The surface this binder covers is mostly loops, with a short stretch of helix, on an MBL fold metallo-hydrolase from Lentisphaerota. The binder is a 69-residue minibinder that meets it with helices 2 and 3 and the loop between them. Every structure and outcome here is computed, so each is a presumably reasonable guess and none is a measurement.

Target sequence: MKIATVPTGLLETNCYLVRPDDSRTLYVIDPGADARDIADRAAEFDYDRVAVLLTHAHVDHISGLGELCRLLRPAYVYLRGPDQAFYASPENSLPPYLPAAKDLPAVTGSTEDSDFKVIPLPGHTPGGSGFLFRGDPPALFVGDTIFAGSVGRTDLPGGDTATLLDSIRTQLLTLPDEVELYPGHGPATTVGRERKNNPYIRNSNYDQW

Starting binder: MSEAERLGEEVFEQARREVGDDPVKIVRRGLKLIMEESRKQEDGASALDFMNEAQRRLERAYAEFLAAR

Each round makes one or more mutations in the working design, the best binder so far, and is judged against it.

Round 1. Does S38M raise predicted binding?

Prediction: It doesn't; it lowers it sharply. In the binder's loop, S38 rests against the target's Y200. With methionine there, the binder has no reliable placement on the target, perhaps because the longer side chain lacks room. Serine stays.

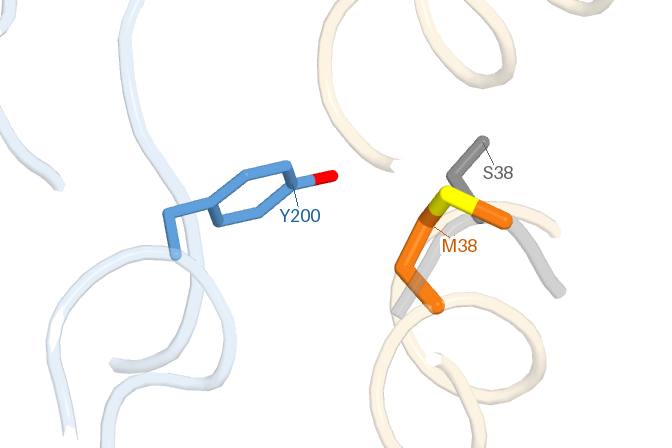
S38M beside target Y200, with the old side chain gray, the new one orange and the target's residues blue. The close-ups each come from a single predicted structure, whose polar contacts are dashed; the text goes by what most predictions agree on, which may be fewer bonds.

Round 2. Does A63F weaken or strengthen the modelled association with the target?

Prediction: It does neither. A63 on helix 3 touches the target's P96, whereas phenylalanine finds no lasting partner, so the ring appears to add nothing. A hydrogen bond to target Y200 also passes from the backbone of binder M35 to binder S38. The mutation is not kept.

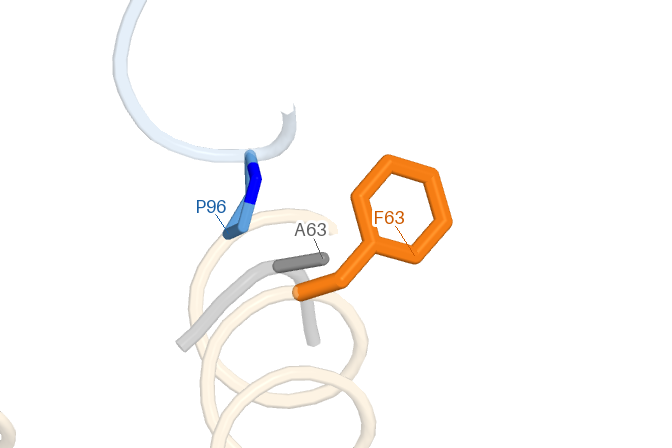
A63F near target P96.

Round 3. Suppose A45L/N52L is introduced. What happens to binding?

Prediction: It probably weakens a great deal. On helix 3, A45 only grazes the target's L165 and Y200, but N52 hydrogen-bonds to the backbone and side chain of target T154 and lies against D155. The variant finds no convincing pose and is dropped. Leucine cannot make those bonds, a plausible cause, though this round cannot separate the two mutations.

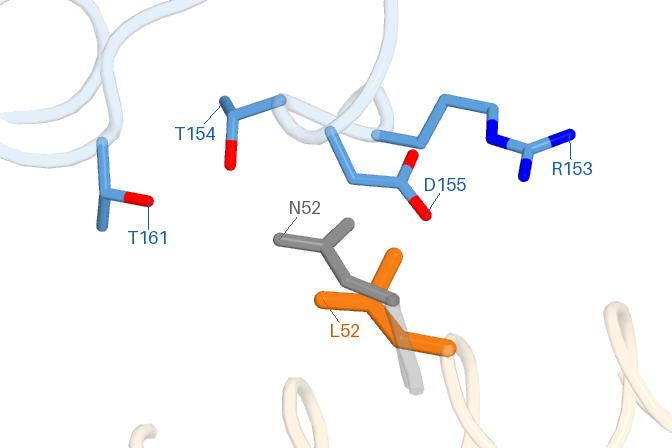
N52L among target R153, T154, D155 and T161.

Round 4. Gain, loss or no change from N52K?

Prediction: A large loss, with no dependable pose. Lysine might seem a good partner for the target's acidic D155, but its long, flexible side chain probably cannot reproduce the bonds that asparagine's compact amide makes with target T154. N52 remains.

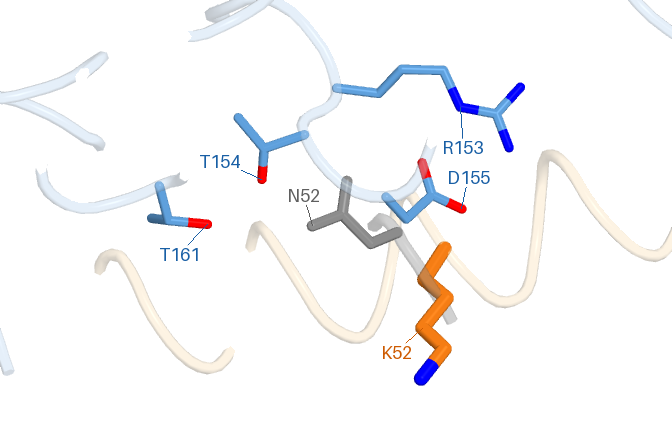
N52K among target R153, T154, D155 and T161.

Round 5. Is G44V expected to raise binding?

Prediction: No, it lowers it greatly. G44, at the start of helix 3, forms a backbone-to-backbone hydrogen bond with the target's R202. Valine instead contacts target L165, Y200 and S204, while binder S38 and D43 lose touch with target Y200 and N203, respectively. The added bulk seems to disturb a close approach, and glycine is retained.

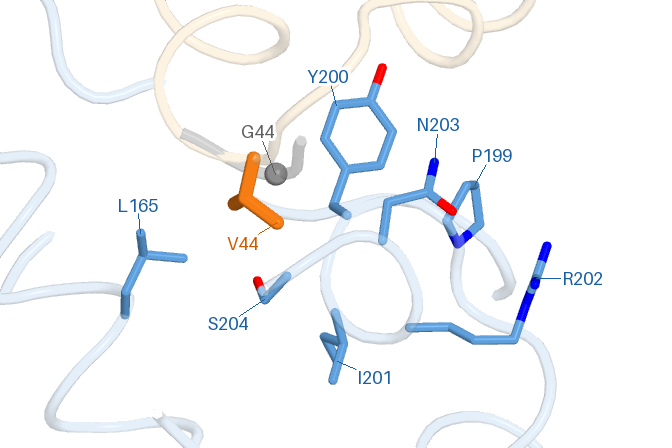
G44V with target L165, Y200, R202, N203 and S204.

Round 6. Does V24R/Q55R weaken or strengthen the computed association?

Prediction: Neither. R24 on helix 2 touches the target's L10 as valine does. R55 on helix 3 still lies against target R153, though it brings like charges together. Binder R28 loses its salt bridge to target E12, and the hydrogen bond to target Y200 moves from binder M35 to S38. The contacts do not explain why this costs so little. The working design is unchanged.

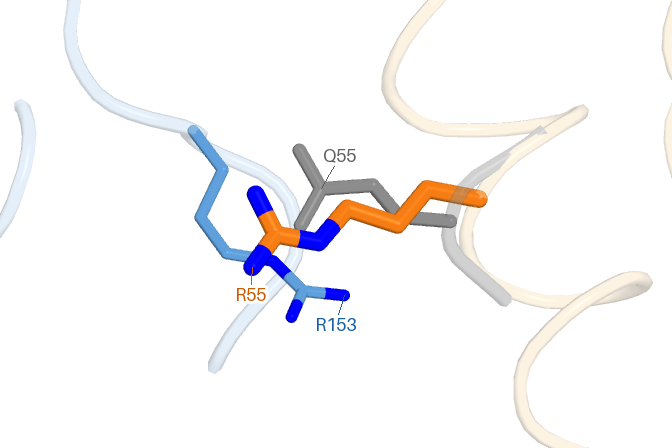
Q55R next to target R153.

Round 7. Suppose the binder carries S38V. How does its binding respond?

Prediction: It probably weakens. Valine keeps the loop's contact with target Y200, but binder M35 loses its backbone hydrogen bond to that tyrosine while gaining contact with target S150. Together with S38M, this suggests that a small, polar residue fits here better than a larger, nonpolar one. Serine stays again.

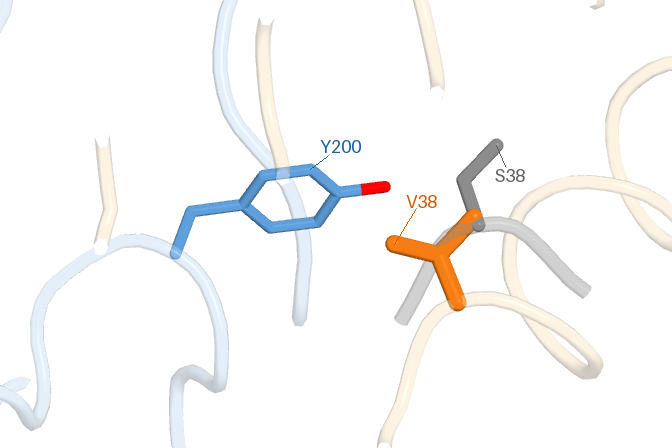
S38V beside target Y200.

Round 8. Gain, loss or no change from E59W?

Prediction: A heavy loss. E59 on helix 3 sits against the target's P96 and Y97 and forms a salt bridge with its R153. Tryptophan removes the charge and adds bulk, and either could be why the variant has no credible pose. It is discarded.

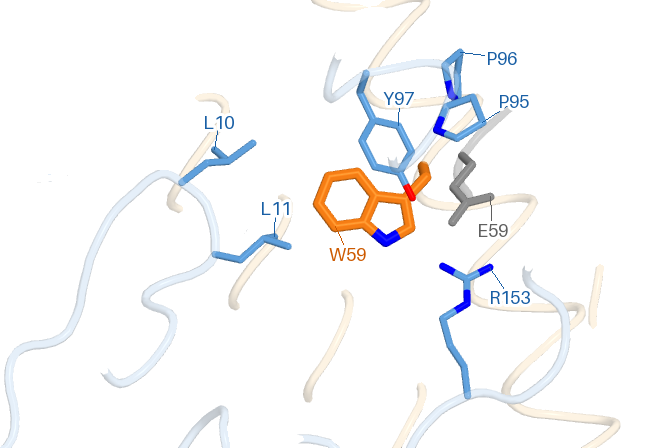
E59W with target L10, L11, P96, Y97 and R153.

Round 9. Does Q55F/E59D raise predicted binding?

Prediction: It does. On helix 3, F55 lies against the target's R153, where an aromatic ring may suit the flat, positive guanidinium group. The shorter D59 keeps the salt bridge to R153 and the contacts with target P96 and Y97, and adds a hydrogen bond to Y97. Binder M51 now reaches target V151, while binder D43 and R56 lose packing against target N203 and D155, respectively. Neither mutation can be credited alone, and both enter the working design.

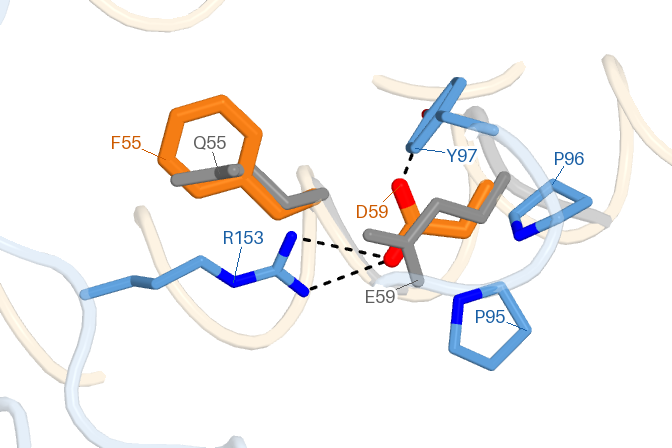
Q55F/E59D with target P95, P96, Y97 and R153.

Round 10. Does R56P weaken or strengthen the modelled association?

Prediction: It weakens it severely. R56 forms a salt bridge with the target's D155, whereas proline hardly reaches D155 or R153 and probably distorts helix 3. Binder M51 also slips off target V151. New hydrogen bonds from binder S38 to target Y200 and from binder R39 to the backbone of target G149 apparently cannot compensate. R56 is kept.

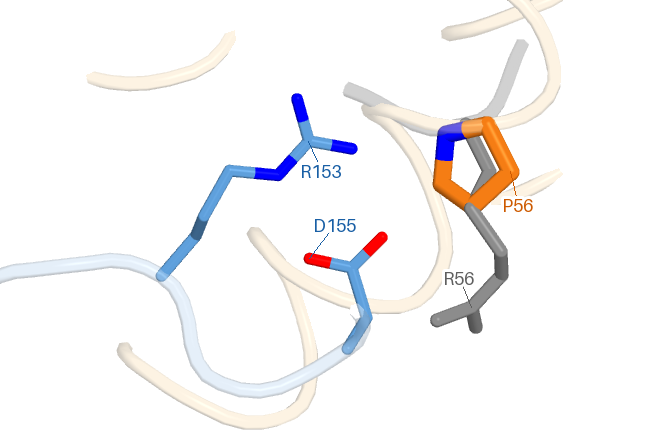
R56P near target R153 and D155.

Round 11. Suppose M35R is introduced. What happens to binding?

Prediction: It likely improves. In the working design, M35 on helix 2 only brushes the target's S150 and Y200. Arginine lies against target F147 and hydrogen-bonds to S150 and the backbone of V151, while its own backbone bonds to Y200. Its length and hydrogen-bond donors seem well matched to this target loop. Binder R56 also regains its packing against target D155. M35R is carried forward.

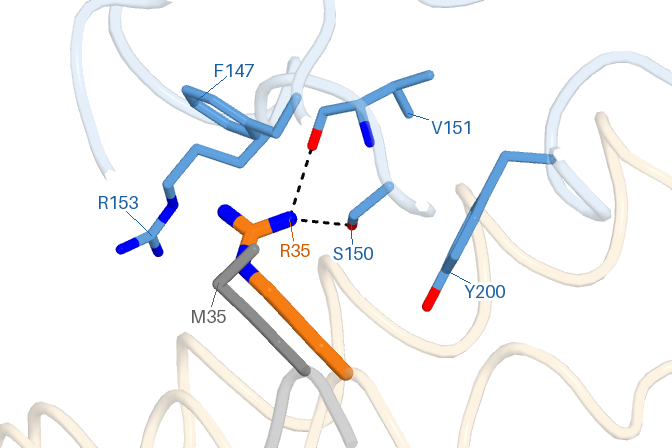
M35R among target F147, S150, V151, R153 and Y200.

Round 12. Gain, loss or no change from V24T?

Prediction: No appreciable change. Threonine has nearly the shape of valine and preserves this helix 2 contact with the target's L10, with no new bond from its hydroxyl. V24 stays.

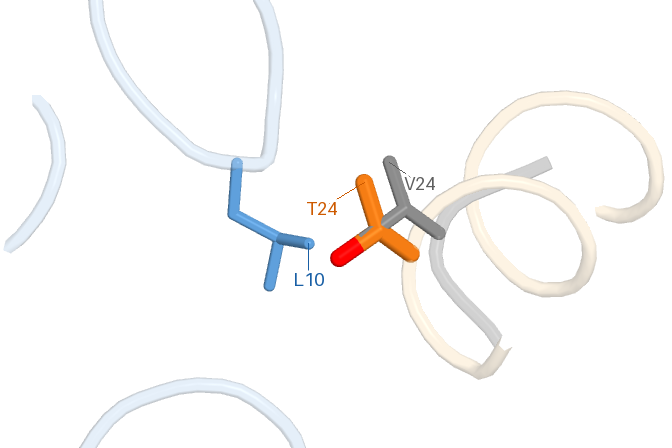
V24T beside target L10.

Round 13. Is N52Y expected to raise binding?

Prediction: No, it lowers it drastically, and no trustworthy pose emerges. The large ring probably cannot fit where asparagine nestles against the target's T154 and D155, nor replace its hydrogen bonds to T154. The working design keeps N52.

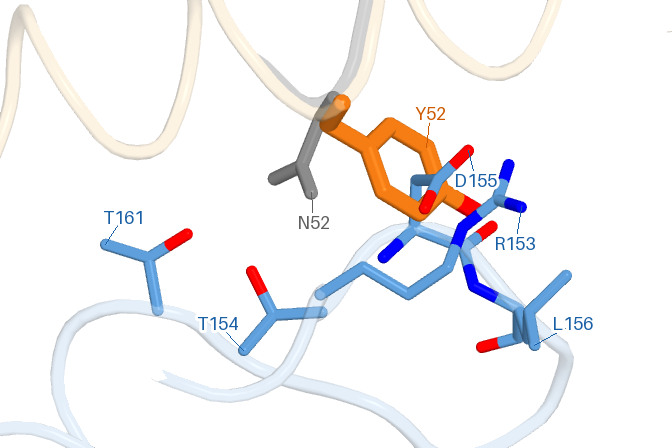
N52Y laid onto the earlier design's pose, with target R153, T154, D155, L156 and T161.

Round 14. Does R35Q/K40R weaken or strengthen the computed association?

Prediction: It weakens it. Q35 on helix 2 still hydrogen-bonds to the target's S150 and Y200 but gives up F147 and the backbone of V151. Binder R39 also loses its backbone bond to Y200. Loop position 40 has no persistent target contact as lysine or arginine, so R35Q is the likelier cause, although it is not tested alone. Neither mutation is kept.

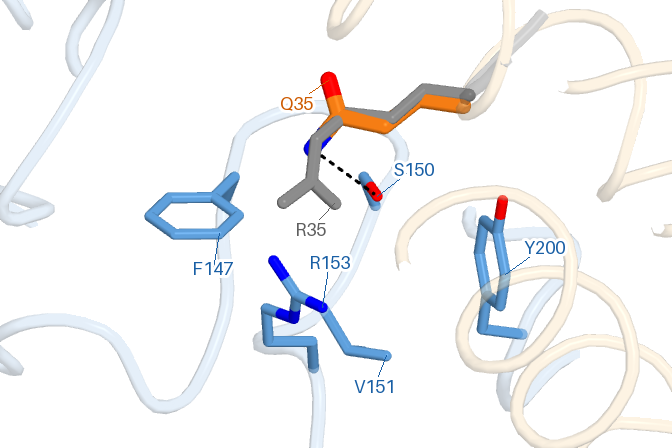
R35Q among target F147, S150, V151, R153 and Y200.

Round 15. Suppose the binder carries R39P. How does its binding respond?

Prediction: It likely improves. In the binder's loop, R39 touches the target's P199 and Y200 and makes a backbone hydrogen bond to Y200, while proline has no stable target contact. Binder R35 and S38 also lose their links to Y200, and binder R56 its packing against target D155. The contacts therefore do not explain the gain; proline may stiffen the loop in a useful shape. R39P joins the working design.

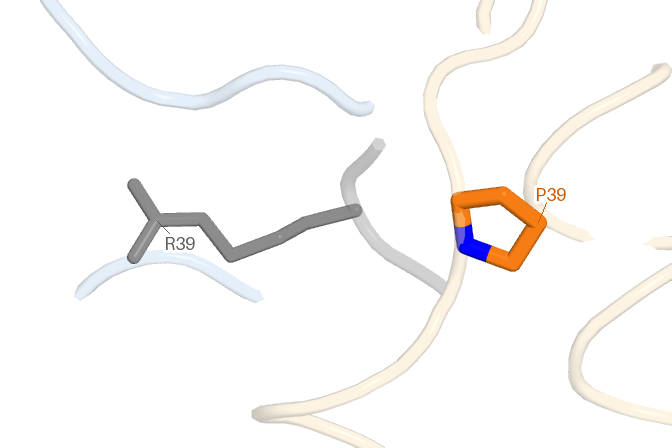
R39P, with the old binder laid onto the new pose and no target residue close enough to draw.

Round 16. Gain, loss or no change from V24T in this working design?

Prediction: Essentially no change, as before. Either side chain rests against the target's L10, suggesting that their shared shape is enough. Valine remains.

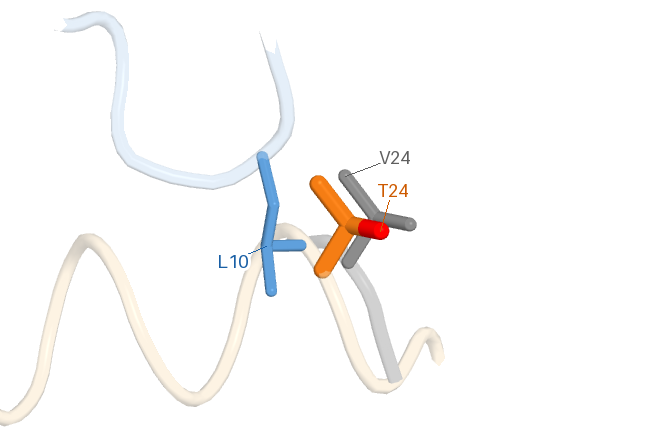
V24T next to target L10.

The best design overall carries M35R/R39P/Q55F/E59D. It is predicted to bind far better than the starting binder, and its interface is modelled with confidence.

Final binder: MSEAERLGEEVFEQARREVGDDPVKIVRRGLKLIREESPKQEDGASALDFMNEAFRRLDRAYAEFLAAR

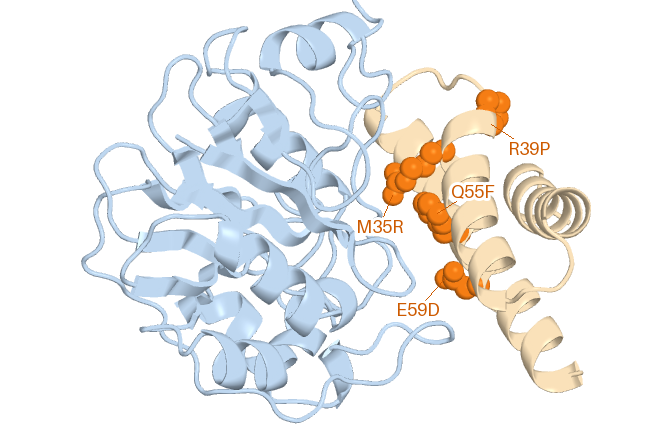
The whole final complex, with the target pale blue, the binder pale orange and the side chains that differ from the start as orange spheres.

What does this target want from a binder?

The predictions favor a close polar fit between helix 3 and the target's R153, T154 and D155. That means asparagine at binder position 52 to bond with T154, arginine at 56 to pair with D155, and an acid at 59 to pair with R153. Aspartate there, combined with phenylalanine at 55, fares best. On helix 2 they favor arginine at 35, reaching target F147, S150 and V151, and in the binder's loop, serine at 38 and proline at 39.

Several unmutated binder residues also carry the modelled interface: A47, L48 and M51 cover the patch around target V151, L165 and Y200, V27 and Y62 meet target Y97, and R28 pairs with target E12. Binder positions 24 and 63 tolerate the mutations tried without benefit. The predictions argue against replacing N52, adding nonpolar bulk at 38 or 44, trading the acid at 59 for a large ring, or putting proline into helix 3 at 56.